# Mutating a minibinder against dTDP-4-dehydrorhamnose reductase

The starting design was a helical, 78-residue minibinder modelled against dTDP-4-dehydrorhamnose reductase from Actinomycetes. All structures and binding effects described here were computed, not measured.

Target sequence: MTLLVVGASGFLGAEVCRQAVAAGRRVVGTYHSNPNAAPGVEARRLDVTDRAAVRALLTGVRPDAVVATPYRYDDWRVTADGAAHVAYAAAQVGARLVHLSSDALHAGRPTPYRDDDVPTPIHAYGAAKAAAETAVRAIDPAAALVRTSLILGEGSKQIQLCRDALAGRAVLFTDELRCPVDVSDLAAAVLELVSGDHAGLLNVAGPEAVSRAELGLLVARRFGLDTAALKTTTTTAAGPPRPTDVRLDSSRAAGLLRTRLRGVTELLG

Starting design: MKLSREELVKNFTDNQKEGAELLFELFDLVEDGELSSGEEVEKSFDEYWDKIRKILKGDELDELINKIYFPLFYDPFV

Computed backbone of the complex, before any changes:
């Protein structure tokens, strides 16, 4: 079985590749700028905004499955247009598609989001993710679309942001609730979906909700870091509206998958 | 609509533009997977912030943090 991982040099994509290689799969991993490939991964350069290049790669590789991971979040053309190009090319070769989406497409509300809740984006990145989901679902109704939350692990920017806040370089919000997920748990869940037949949306995030400020305190405890310089505030004090409470209900994934999605107190305790 | 990097910094002072370019470089290193360990990530953040603090302080630094660093790394939209 040949697996194509789009965004293989990214944080999640690298872990998906590592686990897939360890499971004995042939893994082709794409990169945009940095050709560094994990051991056992066949590296291929790909600009997902180039529709013809995406099609040529998919027809040349003919993977059995494609995992489309997030990378270069600062570019709408990558997030939205690139996702559509990948989905179309995967469908042309009959590949199983698992697409990574995000909780960023939700506006926030005082109750958890269910798997099939409609996107309500209030910023450009969330809108790009919502557009990507619409395109992928229209192109391939059998694709799995995974909405996840903050991805944690060694070297993750979420952990580094907490470290910067503890060093006094950032401010953490007390009212931004999220469901952080471990990168290895998420990668394992994604690979289970590759081998399964789940169609459509699925929340795959940690079972525990924490604020950004609470996450910072957990990081401080885990790594023995001083909290004296930590500043906190609320999103309502910070200016323009931002999503505050974005909790994902991942209970369907917990019942569907063998992978256990660990909570932040277990991960950082 | 997401603003381009050029548009984000157009009203910045020269020092703030330099600081923003440093943050863009750091973001690209992280997002392109060029930093392969937590230690490398931590070291690179420290080195880039040391450079930024040499050229910016006070309100100009706070503005850079709020308008570039937070949206770029804290990602209030993810």
């Amino acid at each position: 079985m040949t697996l194509l991982v789009v965004g293989a040099s990214g944080f999640l994509g690298a872990e998906v590749c590592r686990q897939a290689v360890a499971a004995g799969r042939r893994v082709v991993g794409t990169y945009h700028s940095n050709p560094n490939a994990a051991p056992g991964v066949e590296a291929r350069r790909l600009d997902v905004t180039d529709r013809a290049a995406v099609r040529a790669l998919l027809t040349g590789v003919r993977p059995d499955a494609v995992v489309a991971t997030p990378y270069r979040y600062d570019d709408w053309r990558v997030t939205a247009d690139g996702a559509a190009h990948v989905a179309y090319a995967a469908a042309q070769v009959g590949a199983r598609l698992v697409h990574l989406s995000s909780d960023a497409l939700h506006a926030g509300r005082p109750t958890p989001y269910r798997d099939d809740d409609v996107p309500t984006p209030i910023h450009a990145y969330g809108a790009a993710k919502a557009a990507a989901e619409t395109a992928v679902r229209a192109i391939d109704p059998a694709a799995a679309l995974v909405r996840t939350s903050l991805i944690l692990g060694e070297g993750s920017k979420q952990i580094q942001l907490c470290r910067d806040a503890l060093a006094g370089r950032a401010v953490l919000f007390t009212d931004e609730l999220r469901c952080p997920v471990d990168v290895s748990d998420l990668a394992a869940a994604v690979l289970e979906l590759v081998s399964g037949d789940h169609a459509g949306l699925l929340n795959v995030a940690g079972p525990e909700a924490v604020s950004r400020a609470e996450l910072g305190l957990l990081v401080a405890r885990r790594f023995g870091l001083d909290t004296a310089a930590l500043k906190t505030t609320t999103t309502t004090a910070a200016g323009p509206p931002r999503p505050t409470d974005v909790r994902l209900d991942s209970s369907r994934a917990a019942g569907l998958l063998r992978t256990r999605l660990r909570g932040v107190t277990e991960l950082l305790g | 609509m997401k603003l381009s990097r050029e548009e984000l910094v157009k009203n910045f002072t020269d020092n703030q533009k330099e600081g923003a370019e440093l943050l863009f470089e750091l973001f690209d290193l992280v997002e392109d997977g060029e930093l392969s360990s937590g230690e490398e990530v931590e070291k690179s953040f420290d080195e880039y912030w040391d450079k930024i603090r040499k050229i910016l302080k006070g309100d100009e630094l706070d503005e850079l943090i709020n308008k570039i660093y937070f949206p770029l790394f804290y990602d209030p939209f993810v």

The binder's helix 2 presented acidic side chains to target Arg72 and Lys157. Helix 3 ran along the target from Gly155 to Arg169, while helix 4 and the following loop laid aromatic rings against target Leu161 and the stretch from Ala170 to Phe173. Each step mutated the incumbent, the best design up to that point.

## Step 1: Glu31→Lys

Glu31→Lys, in helix 2, lowered predicted affinity. The glutamate had rested against target Tyr73 and formed a salt bridge with Lys157. The variant could not be placed reliably, but a positive charge beside target Lys157 and Arg72 was plausibly repelled.

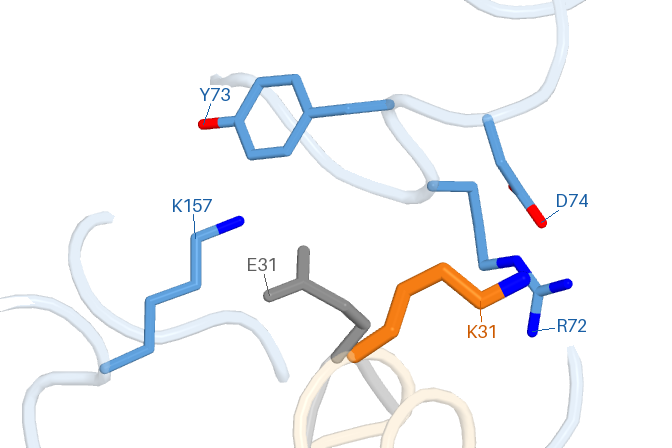
Glu31→Lys overlaid on the earlier pose, with the old side chain gray, the new one orange, and target Arg72, Tyr73, Asp74 and Lys157 blue. Throughout, dashed lines are the polar contacts of just the one model drawn; the description keeps to bonds found in a majority of the models.

## Step 2: Arg53→Glu

Arg53→Glu, in helix 3, ranked far higher and became the incumbent. The arginine had sat close to target Arg169, whereas glutamate formed a salt bridge with it. Turning repulsion into attraction probably drove the gain. Elsewhere, binder Val30 met target Lys157, and binder Asp75 paired with target Arg242.

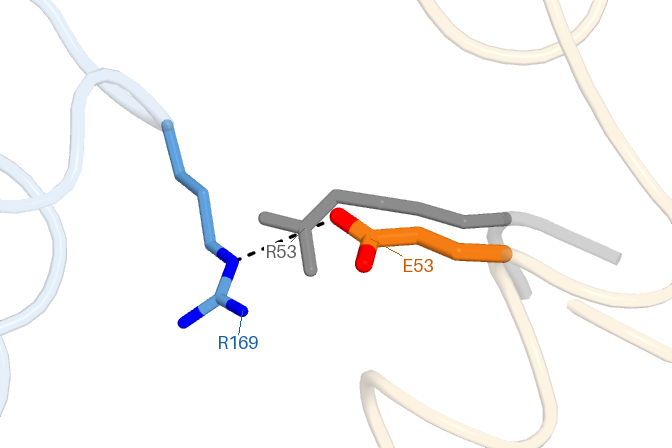
Arg53→Glu beside target Arg169.

## Step 3: Tyr69→Trp

The helix 4 mutation Tyr69→Trp underperformed in silico. Both rings lay against target Asp164, but tryptophan traded tyrosine's hydrogen bond to that residue for one to the backbone of target Arg169. A hydroxyl donating to a carboxylate may have suited this spot better.

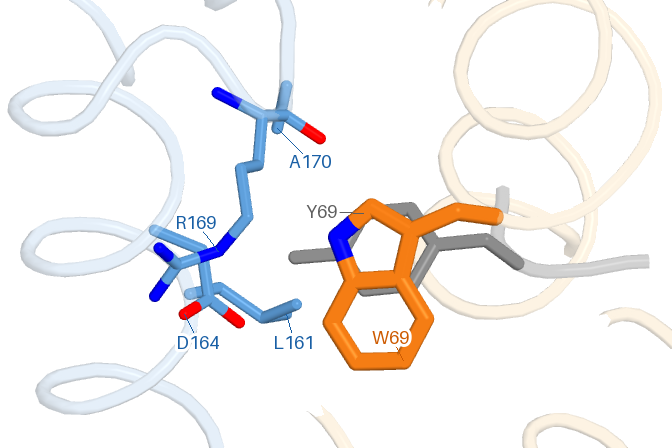
Tyr69→Trp among target Leu161, Asp164, Arg169 and Ala170.

## Step 4: Asp75→Val/Phe77→Glu

Asp75→Val/Phe77→Glu, in the C-terminal loop, left the ranking about level and was not kept. Position 75 exchanged its salt bridge to target Arg242 for packing against target Tyr73 and Tyr125. Position 77 only grazed the target before and after, while binder Val78 reached target Ile151. The new packing may have offset the lost charge pair.

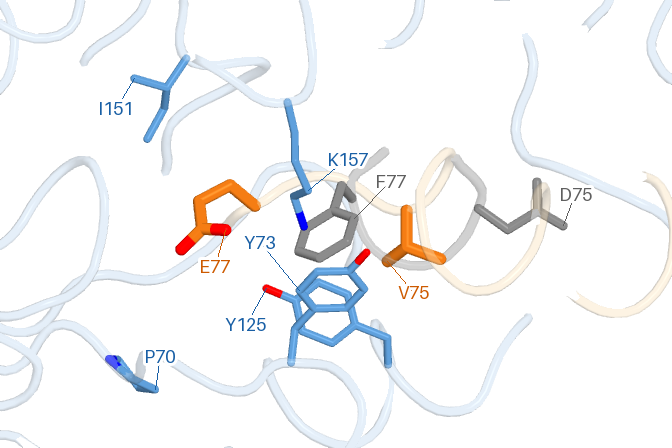
Asp75→Val/Phe77→Glu near target Tyr73, Tyr125, Ile151 and Lys157, with the old binder overlaid on the new pose.

## Step 5: Trp49→Asp/Val78→Asp

Predicted affinity was far lower with Trp49→Asp/Val78→Asp. The tryptophan in helix 3 had leaned on target Arg169, while the terminal valine had no consistent partner. No dependable pose emerged for the variant, and the cost of removing the ring could not be separated from that of adding the acids.

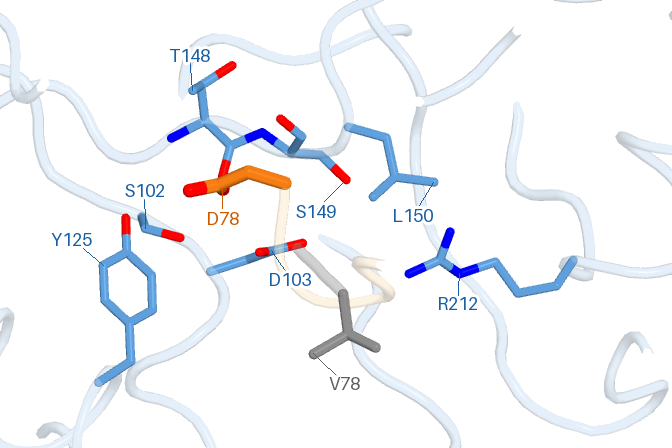
Val78→Asp overlaid on the earlier pose, near target Ser102, Asp103, Tyr125, Leu150 and Arg212.

## Step 6: Asp75→Thr

Asp75→Thr ranked about the same as the incumbent, which stayed in place. This loop residue gave up its salt bridge to target Arg242 and instead touched and hydrogen-bonded to target Tyr73, apparently an even trade.

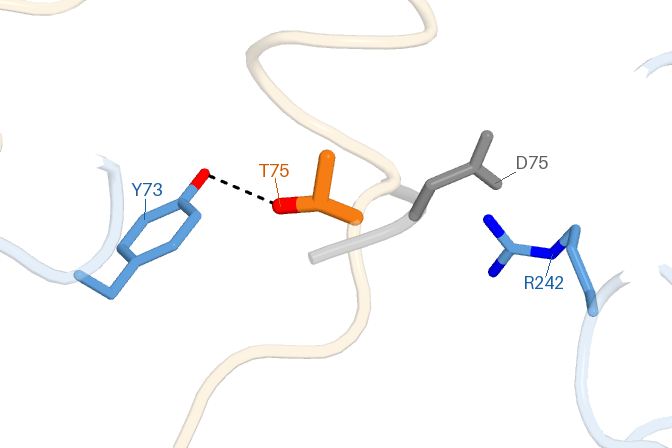
Asp75→Thr with target Tyr73 and Arg242.

## Step 7: Glu34→His

Glu34→His, in the loop after helix 2, left predicted affinity essentially unchanged and was set aside. Either side chain rested on target Asn34, suggesting that this contact did not need a negative charge. Binder Phe27 lost touch with target Tyr73 at no evident cost.

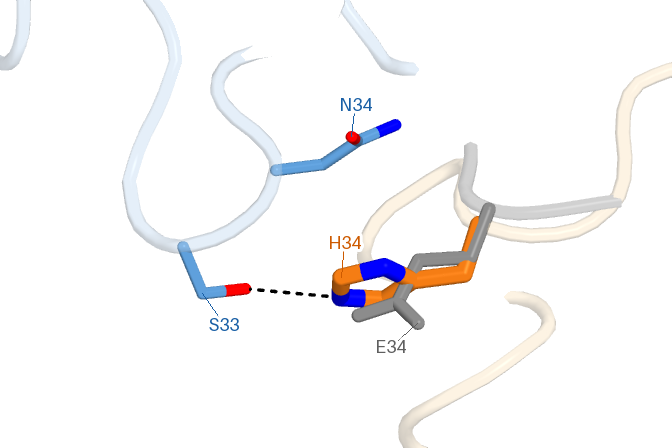
Glu34→His beside target Ser33 and Asn34.

## Step 8: Phe45→Leu

With Phe45→Leu in helix 3, the design ranked far lower. Phenylalanine had covered Gln160 and Asp164 on a target helix. The smaller, branched leucine perhaps could not replace that flat surface, although the variant's pose was too uncertain to confirm this.

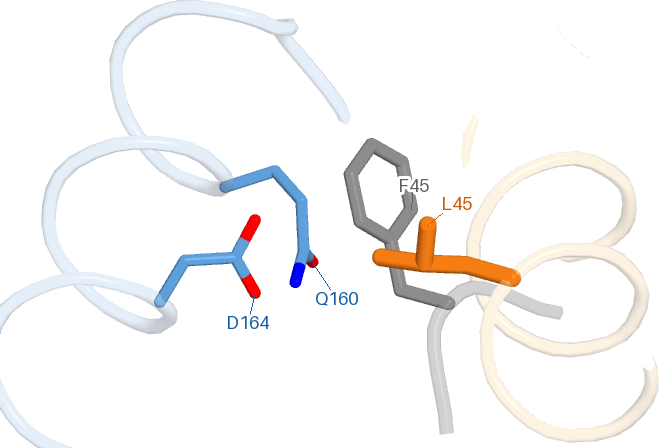
Phe45→Leu with target Gln160 and Asp164.

## Step 9: Tyr74→Phe

Tyr74→Phe, just past helix 4, performed on a par with the incumbent in silico and was not adopted. Removing the hydroxyl removed a hydrogen bond to the backbone of target Phe173. The ring stayed on target Leu172 and shifted its other packing to Leu161 and Ala170, so it probably mattered more than the hydroxyl.

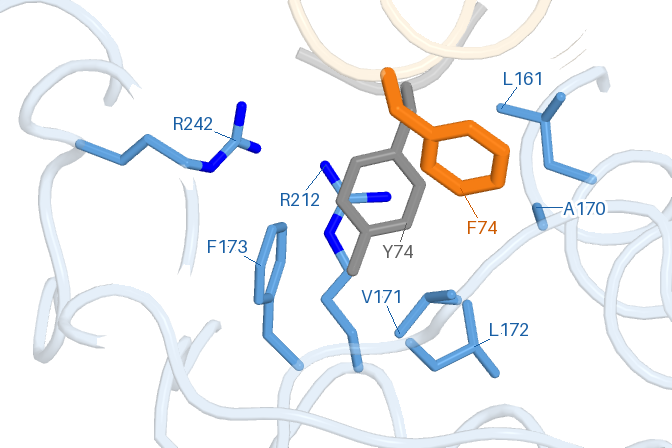
Tyr74→Phe among target Leu161, Ala170, Leu172, Phe173, Arg212 and Arg242.

## Step 10: Gly38→Asn

Gly38→Asn, early in helix 3, ranked lower. Glycine had only brushed target Glu154 and Gly155, whereas asparagine pressed against both and hydrogen-bonded to the Glu154 backbone. Binder Phe70 gained contact with target Val171, and binder Phe27 left target Tyr73. These contacts did not readily explain the drop.

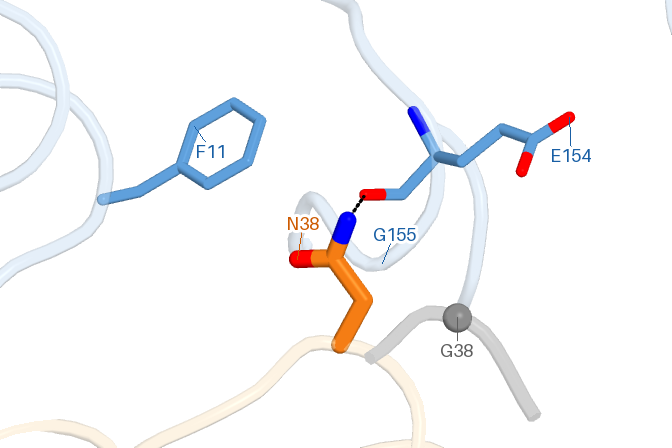
Gly38→Asn near target Phe11, Glu154 and Gly155.

## Step 11: Phe73→Trp

Predicted affinity fell with Phe73→Trp in helix 4. Phenylalanine had lain against target Lys157 and Leu161, but tryptophan lost the leucine contact. The pose shifted, and although new hydrogen bonds formed, binder Arg5 lost its salt bridge to target Asp74. The larger ring may not have fitted the original arrangement.

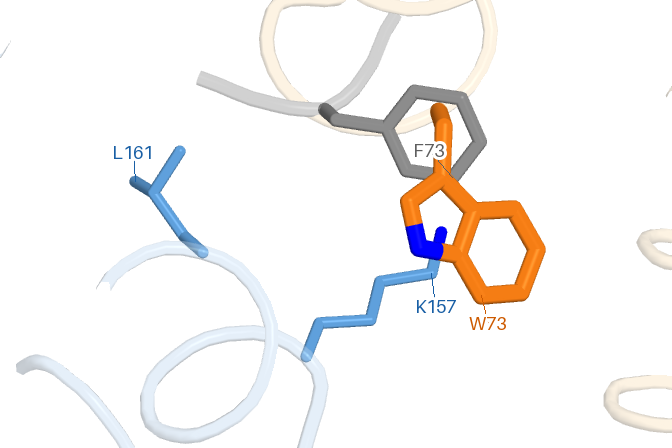
Phe73→Trp beside target Lys157 and Leu161.

## Step 12: Asp32→Asn

Asp32→Asn, in helix 2, underperformed the incumbent in silico. Its salt bridge to target Arg72 gave way to a backbone hydrogen bond with target Ser9, and binder Asp28 also parted from that arginine. Because asparagine closely matches aspartate in size, the missing charge was the likely cause.

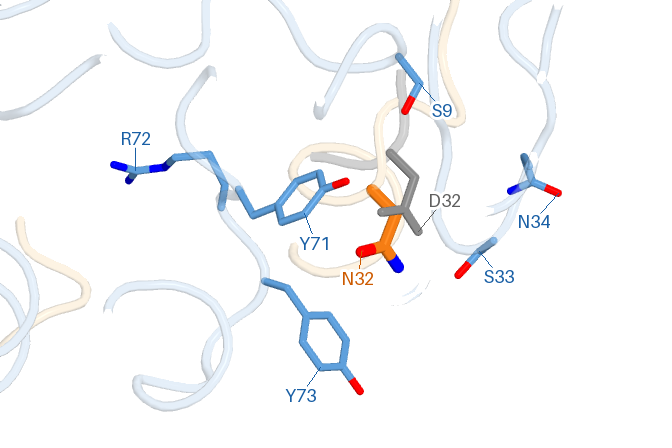
Asp32→Asn with target Ser9, Ser33, Asn34 and Arg72.

## Step 13: Val41→Met

Val41→Met, in helix 3, ranked higher and was carried forward alongside Glu53. Methionine touched the same target residues as valine, Gly155 and Gln160, while binder Asp32 gained a hydrogen bond to target Ser33. The longer, flexible side chain may have fitted the surface more closely, though the contacts left this open.

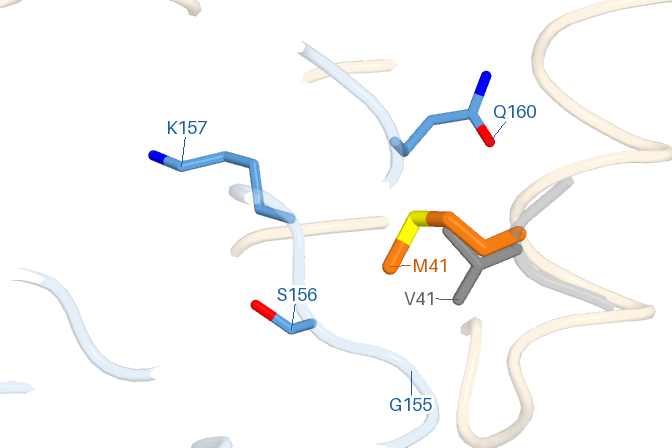
Val41→Met near target Gly155, Ser156, Lys157 and Gln160.

## Step 14: Asp75→Thr/Phe77→Glu

Predicted affinity was far higher with Asp75→Thr/Phe77→Glu, making this the new incumbent. Aspartate had paired with target Arg242 but also sat near the like charge of target Glu176. Threonine instead met target Tyr73 and hydrogen-bonded to Lys157 and, through its backbone, Gln158. Where phenylalanine had rested on target Tyr125, Glu77 formed hydrogen bonds with target Tyr71, Gln158 and the Ile151 backbone.

This polar network apparently outweighed losses elsewhere, including the salt bridge from binder Glu31 to target Lys157. Neither mutation could take sole credit: Thr75 alone and Glu77 with Val75 had changed little. They may have depended on each other, or on the newly present Met41.

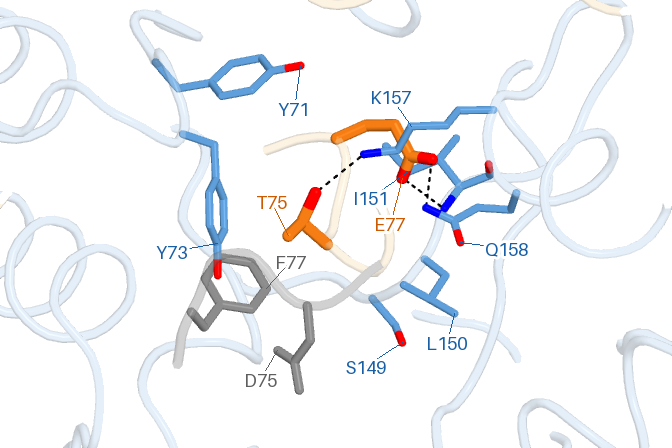
Asp75→Thr/Phe77→Glu among target Tyr71, Tyr73, Ile151, Lys157 and Gln158, with the old binder overlaid on the new pose.

## Step 15: Trp49→Asp

On its own, Trp49→Asp ranked lower. Tryptophan had spanned target Asp164 and Arg169 and hydrogen-bonded to the former. Aspartate made a salt bridge with the arginine but brought negative charge close to Asp164. That repulsion and the lost ring surface probably cost more than the bridge returned.

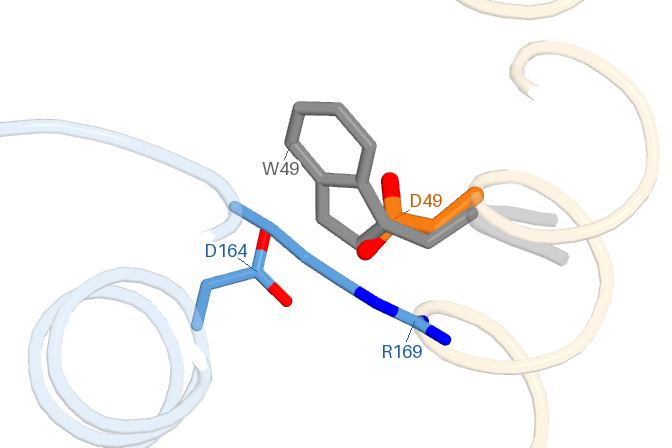
Trp49→Asp with target Asp164 and Arg169.

## Step 16: Trp49→Lys/Val78→Met

Trp49→Lys/Val78→Met underperformed by a wide margin in silico. Lysine paired with target Asp164 but lay against the positive Arg169, mirroring aspartate's difficulty. Methionine kept valine's contacts with target Leu12 and Ile151, yet its backbone hydrogen bonds moved from target Ser102 and Tyr125 to Lys157 and Gln158. The lost ring, the rearranged tail or both could have been responsible.

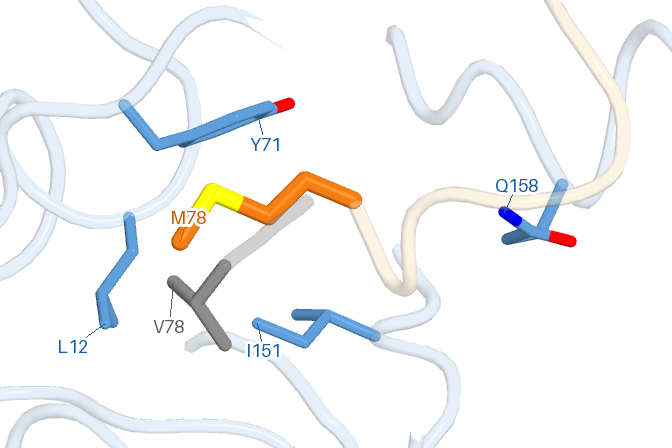
Val78→Met near target Leu12, Tyr71, Ile151 and Gln158, with the old binder overlaid on the new pose.

## Step 17: Glu31→Lys/Glu53→Arg

The double charge reversal Glu31→Lys/Glu53→Arg ranked far lower. The binder took a different pose, in which position 31 left target Arg72 and Tyr73, and position 53 left target Arg169 for Ala238 and Gly239. Together with steps 1 and 2, this suggested that both basic patches on the target disfavored positive partners.

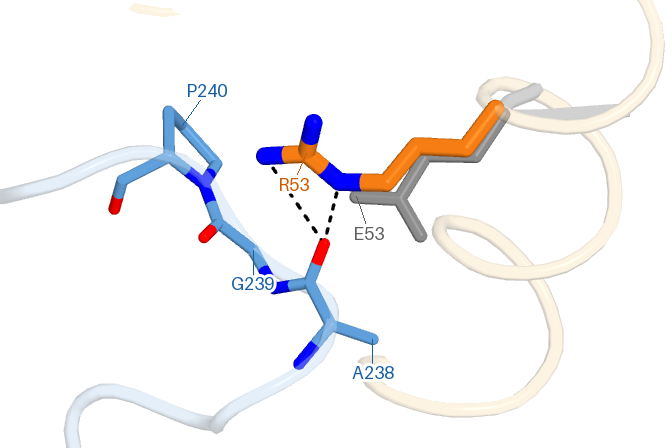
Glu53→Arg near target Ala238, Gly239 and Pro240, with the old binder overlaid on the new pose.

## The final design and what the target wants

The best design came from step 14. It carried Val41→Met/Arg53→Glu/Asp75→Thr/Phe77→Glu, ranked far higher than the start and had a confidently predicted interface.

Final design: MKLSREELVKNFTDNQKEGAELLFELFDLVEDGELSSGEEMEKSFDEYWDKIEKILKGDELDELINKIYFPLFYTPEV

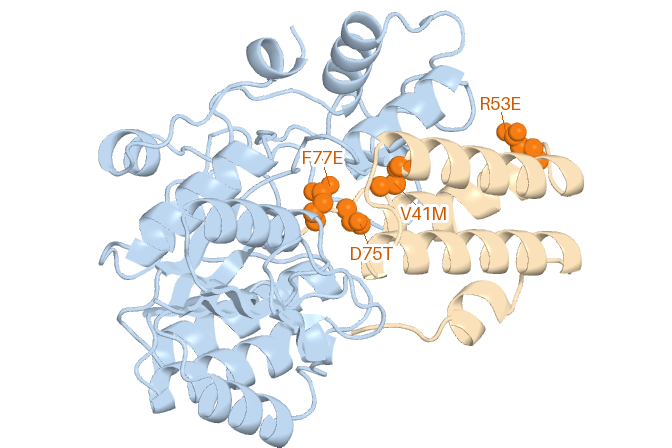
The final complex, with the target pale blue, the binder pale orange and the side chains that differ from the start as orange spheres.

The predictions favored acids facing the target's basic residues: binder Glu53 at target Arg169, and binder Glu31 and Asp32 around target Arg72. Along the target helix from Lys157 to Asp164, they favored methionine at binder position 41 and the aromatic binder residues Phe45, Trp49, Tyr69 and Phe73. In the binder's tail, they preferred Thr75 and Glu77 together, hydrogen-bonding around target Ile151, Lys157 and Gln158. Binder position 34 tolerated histidine, and position 74 tolerated phenylalanine.

The same predictions argued against a positive charge at binder position 31 or 53, neutralizing Asp32, replacing Gly38 with asparagine, shrinking Phe45, enlarging the rings at 69 or 73, and exchanging Trp49 for a charged side chain.